Substitutions in a nanobody against an MmcQ/YjbR family protein

Target, an MmcQ/YjbR family DNA-binding protein from Bacilli: MITRDELIESITEIFNSQPEYPFKKFPTYAVFRHKRNKKWFAIITDVAKEKIGLSGKEKIDIIGIKLNSDLIALLLTKEGYFPAYHMNKEHWVSISLEAVTKKELLQWVEESYLLTK

Starting nanobody, numbered sequentially along the chain: DVQLVESGGGLVQPGGSLRLSCAASGRISGIDIMGWFRQAPGKEREFVVAINQDGGTRDAVSLEGRFTISRDNAKNTVYLQINSLRPEDTAVYYCASLQQNPDSPPTLYVIYLYWGQGTLVTVSS

Predicted structure:
């Protein structure tokens, strides 16, 4: 399990990309984007468990990333992967930070980074 | 390396049923998700159904539950049962597997999407 802050640090270091916090109403929502084309490749937010089909009302940290739609279709059968929250569901997937390992998360962030560059 | 071999395609009548098989061979570790996609002539490949290693399944809503996946873990084989076949189901059906690369070092988490060669299903009157 990786914490929100650890993941932000890892993405910043590995992809040389500083987090942006563009939402005044949601100051902890972190966006990572390419400098050249301004495209987003990751967004770290939180969501109440009930909003993504889990039991309970507590909030959990999630990361949204862009992937090939075939990958998304397969991944949605796996625990910790959910239809995109607030993003286009055909091209984005949401992943629970508590349910997926650091290595697996960073693998998917890299795929999103490459797809959007 | 992972290899996927589909079988069971053929010519069927509208309203009929067909069962496709996909046998996986090679080293399987980490993520173990198998599924079916299809590509009709002149169209983009589309998702049909998938099953994870725990037996959880997900199907495409547009197919109205006519497509059912199951797996036999002892044989490393997944099956696609297609019921109430319609002419628009005519397509090449591809087995897909999302798995950790069996040749990668244990410290490197590399996930690959593997594809079979496809099996043709033709639904015609």
């Amino acid at each position: 399990m990786i914490t929100r802050d650890e993941l932000i640090e890892s993405i910043t270091e590995i992809f040389n990309s500083q987090p942006e916090y563009p939402f005044k109403k949601f100051p902890t929502y972190a966006v990572f984007r390419h400098k050249r084309n301004k495209k987003w490749f990751a967004i770290i937010t939180d969501v109440a468990k009930e909003k993504i089909g889990l039991s309970g009302k507590e909030k959990i940290d999630i990361i949204g990333i862009k992937l090939n739609s075939d990958l998304i279709a397969l991944l949605l059968t796996k625990e910790g992967y959910f239809p995109a929250y607030h993003m286009n569901k055909e091209h984005w997937v949401s992943i629970s930070l508590e349910a997926v390992t650091k290595k697996e998360l960073l693998q998917w962030v890299e795929e999103s980074y490459l797809l959007t560059k | 390396d992972v290899q996927l071999v589909e079988s069971g395609g053929g010519l069927v009548q509208p309203g009929g049923s067909l069962r496709l098989s996909c046998a996986a061979s090679g080293r399987i570790s980490g993520i173990d998700i198998m599924g079916w996609f299809r590509q009709a002539p002149g169209k983009e490949r589309e998702f049909v159904v998938a099953i994870n290693q725990d037996g959880g399944t997900r199907d495409a809503v547009s197919l109205e539950g006519r497509f059912t996946i199951s797996r036999d873990n002892a044989k490393n084989t997944v099956y696609l049962q297609i019921n109430s076949l319609r002419p628009e189901d005519t397509a090449v059906y591809y087995c897909a597997s999302l798995q950790q690369n069996p040749d990668s070092p244990p410290t490197l988490y590399v996930i690959y999407l593997y594809w079979g060669q496809g099996t043709l299903v033709t639904v015609s009157s």

All structures and binding outcomes here are computational predictions, and none has been measured.

Mutant 1. N52F, in the nanobody's CDR2, is predicted to impair binding severely. N52 lies against target T77 and hydrogen-bonds to its backbone, whereas the mutant cannot be placed reliably on the target. Phenylalanine cannot make that bond and may be too bulky for the site. The starting design remains the incumbent, the best so far.

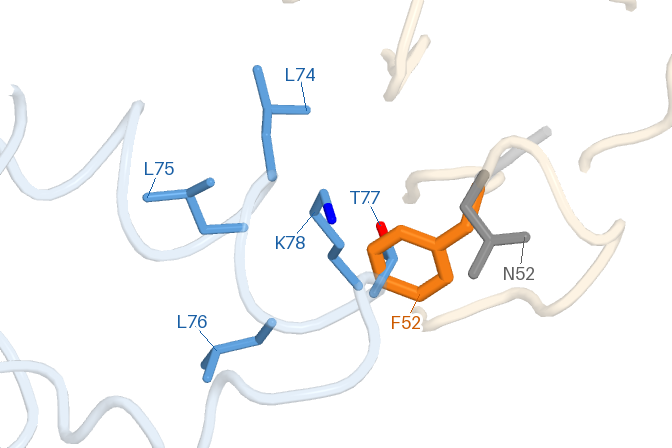
N52F overlaid on the earlier pose near target L74 to K78, with the old side chain gray, the new one orange and target residues blue. Each close-up shows one of several predicted models, with close polar atoms joined by dashes; the text counts only contacts that most of the models share.

Mutant 2. With N52S and R58L in CDR2 and L108V in CDR3, predicted binding is greatly reduced. No dependable complex emerges. In the incumbent, N52 and R58 hydrogen-bond to the target's helical backbone at T77 and A73, while binder L108 only grazes target K103. Disturbing the CDR2 bonds is a plausible cause, though the substitutions are not separated.

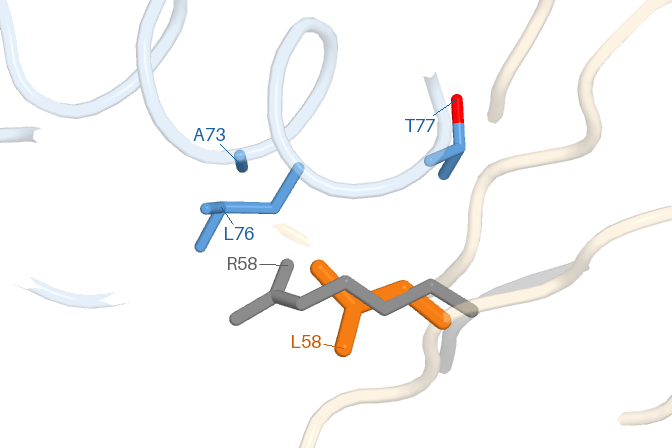
R58L with target A73, L76 and T77.

Mutant 3. I111Y, in CDR3, gives a better predicted binder. Isoleucine rests against target W108. Tyrosine keeps that contact, reaches target E104 and hydrogen-bonds through its own backbone to target Q107, so the larger ring seems to cover this helical surface more fully. Elsewhere, binder D32 gains a salt bridge to target K78, while binder I31 leaves K78 and L98 leaves target L74. This mutant becomes the incumbent.

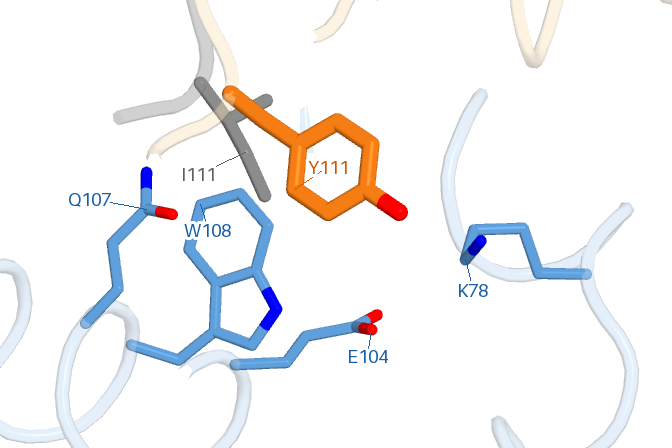
I111Y with target K78, E104, Q107 and W108.

Mutant 4. The CDR3 set Y109P, Y111K and L113Q yields a much poorer predicted binder. Its position on the target is unresolved. Binder Y109 and L113 had only marginal contacts, with target Q107 and L74, whereas Y111 lay against E104 and W108. Losing that ring may matter, but proline could also distort the loop.

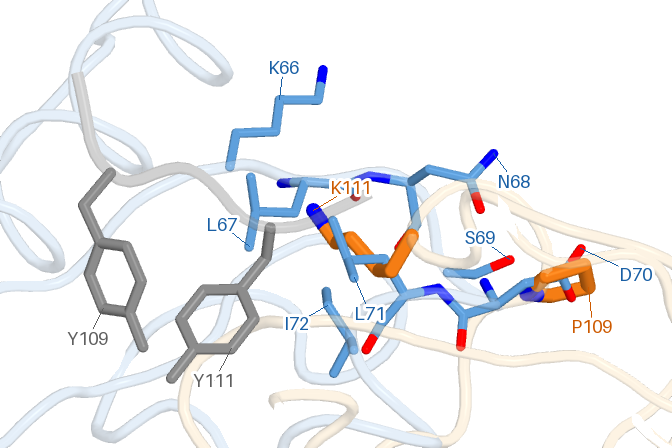
Y111K and Y109P overlaid on the earlier pose, with target K66 to I72.

Mutant 5. Combining A50N in CDR2 with L98G and Y111R in CDR3 is predicted to impair binding heavily. The model finds no convincing arrangement. Glycine removes the side chain that met target L71 and L75, arginine replaces the ring beside target W108, and asparagine adds polarity near target L74. Any of these could undermine hydrophobic packing.

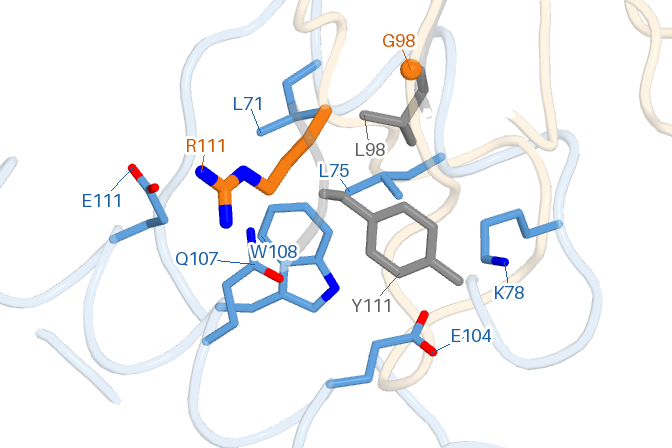
Y111R and L98G overlaid on the earlier pose, with target residues including L71, L75, E104 and W108.

Mutant 6. Predicted binding is reduced by R58S together with the CDR3 substitutions T107D and V110G. Serine touches target T77 but gives up arginine's bond to the A73 backbone and its contact with L76. Binder positions 107 and 110 stay peripheral, and Y111 loses its backbone bond to target Q107. The lost bonds may outweigh new contacts from binder I33 to target L75 and binder Y109 to target K103.

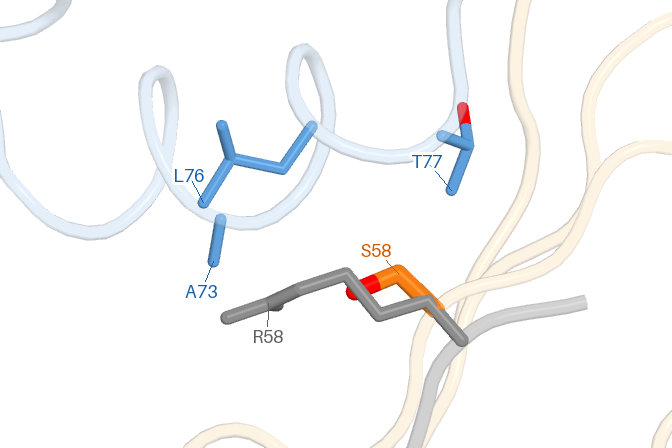
R58S with target A73, L76 and T77.

Mutant 7. For P106R, L108S and Y112K, all in CDR3, predicted binding is improved. Neither R106 nor K112 contacts the target persistently, and S108 only brushes target K103 and Q107. The backbone bond from binder position 106 to K103 disappears, while the backbones of binder S104 and T107 now bond to it. The gain may come from the loop settling differently, and no single substitution can be credited. All three join Y111 in the new incumbent.

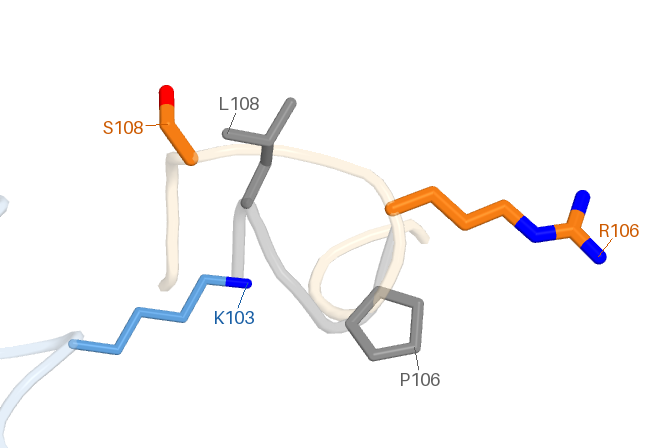
L108S and P106R with target K103.

Mutant 8. R58I, T107D and Y111D together make a far poorer predicted binder. Isoleucine stays against target L76 and T77 but cannot bond to A73, and D107 loses the backbone bond to target K103. The incumbent's Y111 hydrogen-bonds to target K78 and lies against K78, E104 and W108, whereas D111 meets only Q107 and W108. Its negative charge may be unwelcome near E104. Binder Y109 and V110 also lose their hold on this helix.

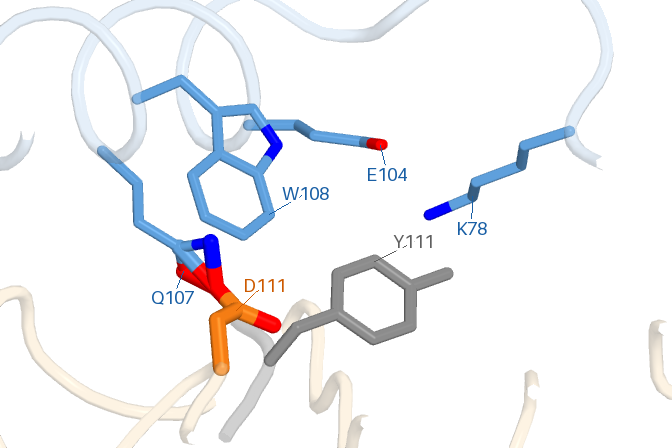
Y111D with target K78, E104, Q107 and W108.

Mutant 9. P105V, in CDR3, leaves predicted binding essentially unchanged. Proline and valine both just skim target K103, which suggests that neither the contact nor proline's rigidity contributes much. The incumbent stays.

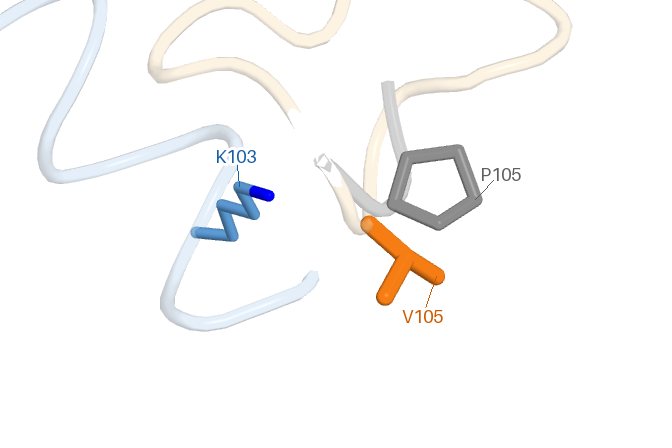
P105V with target K103.

Mutant 10. With I33M in CDR1 and P105A and Y109W in CDR3, predicted binding is about the same. Methionine covers target L74 and K78 as isoleucine does, A105 remains peripheral, and W109 touches target Q107 more lightly than tyrosine. Binder L98 regains target L74, perhaps offsetting the loss of the side-chain bonds from R58 to target A73 and Y111 to target K78. The substitutions are not kept.

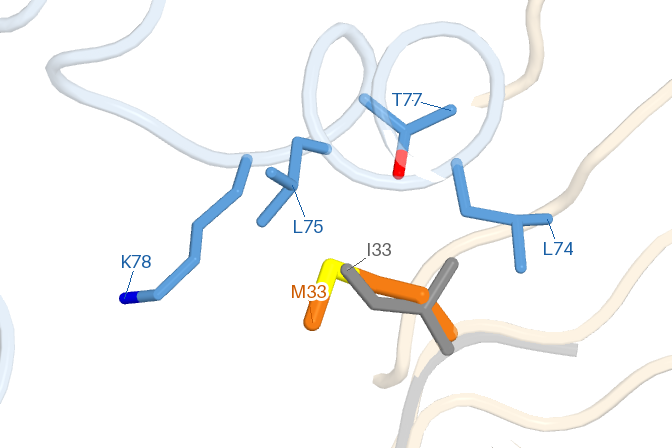
I33M with target L74, L75, T77 and K78.

Mutant 11. I33V, Y109D and Y111L produce a comparable predicted binder. Valine preserves the contacts with target L74 and K78, while D109 scarcely reaches target Q107. Leucine at 111 loses K78 but keeps target E104, W108 and the backbone bond to Q107, so an aromatic ring appears dispensable in this combination. Binder A50 settles against target T77, and the S104 and T107 backbone bonds to target K103 disappear. The incumbent is retained.

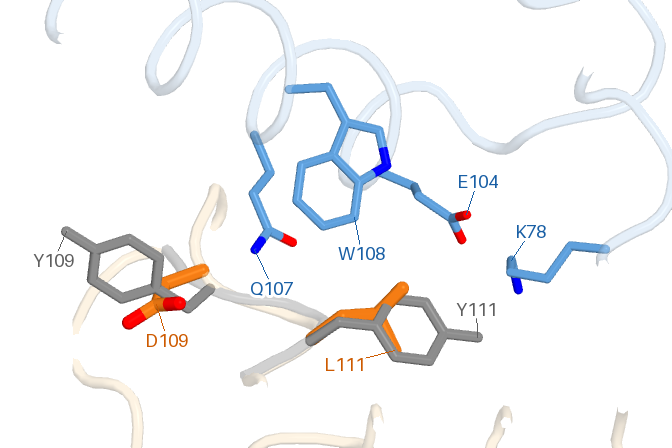
Y111L and Y109D with target K78, E104, Q107 and W108.

Mutant 12. Predicted binding is effectively unchanged by P105I. Where proline only grazed target K103, isoleucine forms a backbone hydrogen bond to it. The extra bond brings no evident benefit, and proline is kept.

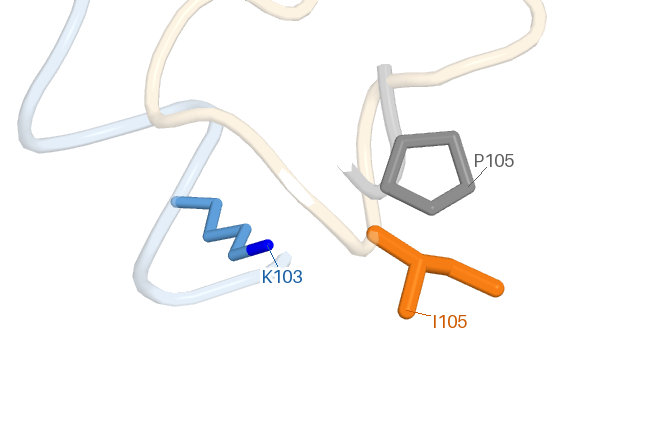
P105I with target K103.

Mutant 13. G35Y, in CDR1, is predicted to impair binding drastically. Glycine sits just within reach of target L74, and with tyrosine no credible complex is obtained. The ring probably fills space that the target helix needs.

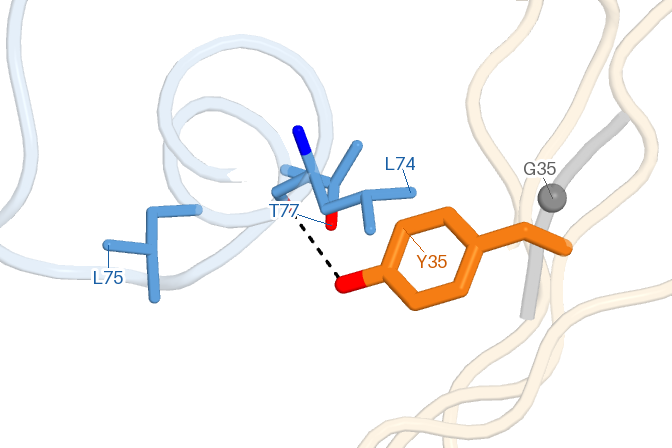
G35Y with target L74, L75 and T77.

Mutant 14. The CDR3 substitutions S104A, P105G and Y111W leave predicted binding much as it was. A104 keeps the backbone bond to target K103, which needs no serine hydroxyl, and G105 stays marginal. Tryptophan covers target K78, E104 and W108 as tyrosine does and retains the backbone bond to Q107, but its side chain bonds to E104 instead of K78. Binder L98 gains target L74 as Y109 leaves Q107. These exchanges seem to balance, and the incumbent stands.

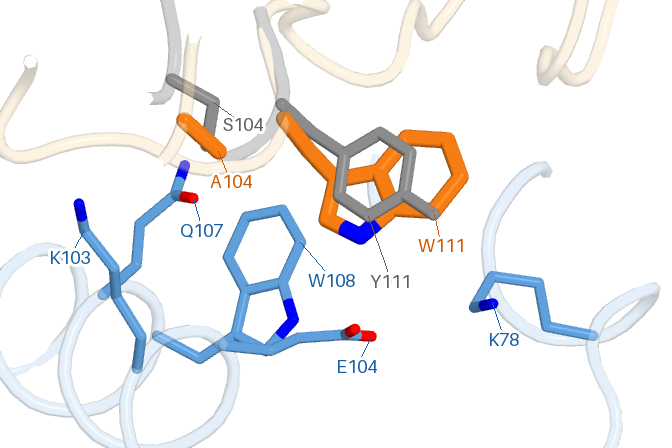
Y111W and S104A with target K78, K103, E104, Q107 and W108.

Mutant 15. A50I is a poorer predicted binder. Alanine lightly touches target L74 and T77, while isoleucine presses against both and against A73. Binder L98 also gains L74, but R58 loses its bond to the A73 backbone. The added bulk may crowd the helix, costing more than the extra contact provides.

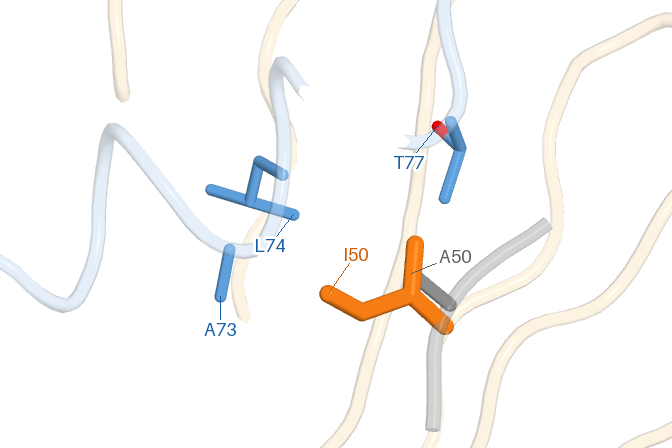
A50I with target A73, L74 and T77.

Mutant 16. T107E makes no appreciable difference to predicted binding. Glutamate keeps threonine's bond to target K103, which comes from the binder's backbone, and gains no salt bridge. Binder Y109 loses its contact with target Q107 at no apparent cost. Threonine stays.

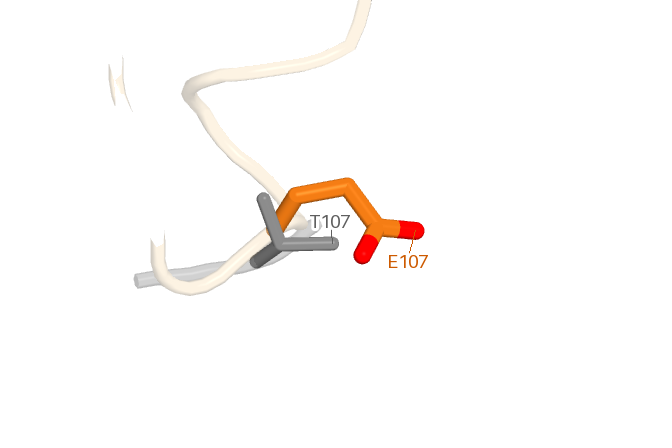
T107E, with no target residue near enough to be drawn.

Mutant 17. Taken together, I33Y, S108N and Y111H are predicted to impair binding. The nanobody shifts on the target. Y33 adds target L75 to L74 and K78, and N108 moves from target K103 and Q107 to the edge of L114. H111 keeps target W108 but trades K78, E104 and Q107 for bonds to target E111. The S104 and T107 bonds to K103 go as well. New contacts from binder A50 and N52 apparently do not compensate for the displaced CDR3.

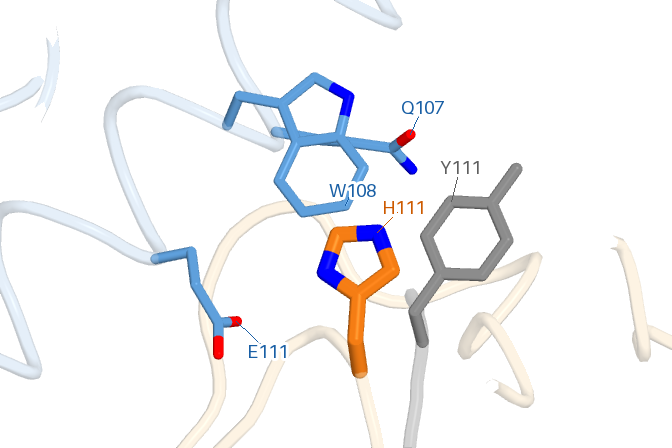
Y111H with target Q107, W108 and E111, the old binder overlaid on the new pose.

Mutant 18. R58M on its own reduces predicted binding. Methionine still reaches target L76 but loses T77 and the bond to the A73 backbone. This suggests that arginine's polar tip matters in addition to its length, although mutant 10 shows that losing the bond can be tolerated in another setting.

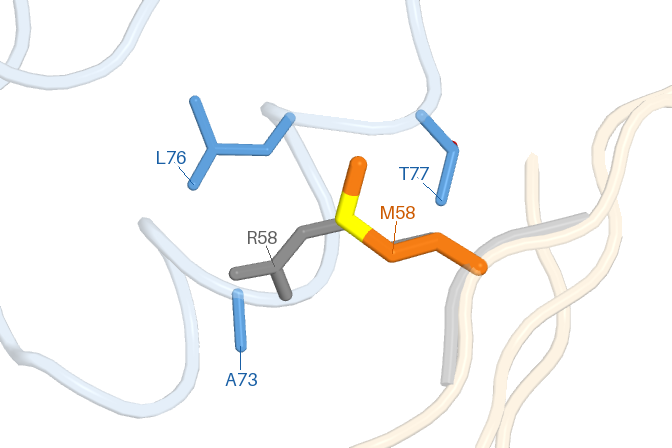
R58M with target A73, L76 and T77.

The best design overall is mutant 7, a better predicted binder than the start, with a confidently modelled interface. It carries P106R, L108S, I111Y and Y112K.

Final sequence: DVQLVESGGGLVQPGGSLRLSCAASGRISGIDIMGWFRQAPGKEREFVVAINQDGGTRDAVSLEGRFTISRDNAKNTVYLQINSLRPEDTAVYYCASLQQNPDSPRTSYVYKLYWGQGTLVTVSS

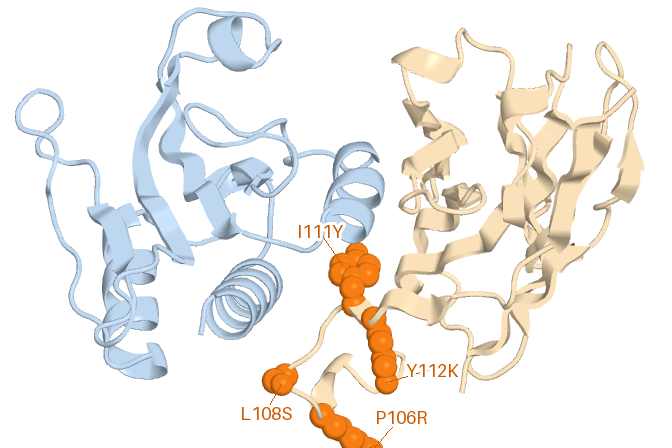
The final complex, with the target pale blue, the binder pale orange and side chains that differ from the start as orange spheres.

The predictions favor a binder that grips two helical stretches of the target. On the stretch from D70 to T77, hydrophobic side chains carry much of the contact: binder L98 meets L71 and L75, I33 meets L74 and the adjoining loop residue K78, and framework F37 and F47 meet A73. Framework R45 forms a salt bridge with target D70, beside binder W115. The framework residues are never varied, so their importance is inferred from contacts alone. Position 33 accepts isoleucine, valine or methionine in the combinations tried. The predictions also favor keeping N52 and R58, which bond to the target's backbone, and the small G35 and A50.

On the stretch from K103 to W108, the predictions favor a large, uncharged side chain at binder position 111, lying against target E104 and W108 while its backbone bonds to Q107. Tyrosine is the best supported, and tryptophan and leucine are tolerated alongside other substitutions. The CDR3 loop reaches target K103 largely through its backbone, and position 105 accepts varied side chains. R106, S108 and K112 are favored as a set, possibly for their effect on loop shape.

The predictions argue against bulk at binder positions 35, 50 and 52, and against replacing R58. Charged residues or histidine at 111 and glycine at 98 also warrant caution, although they appear only in combination with other substitutions.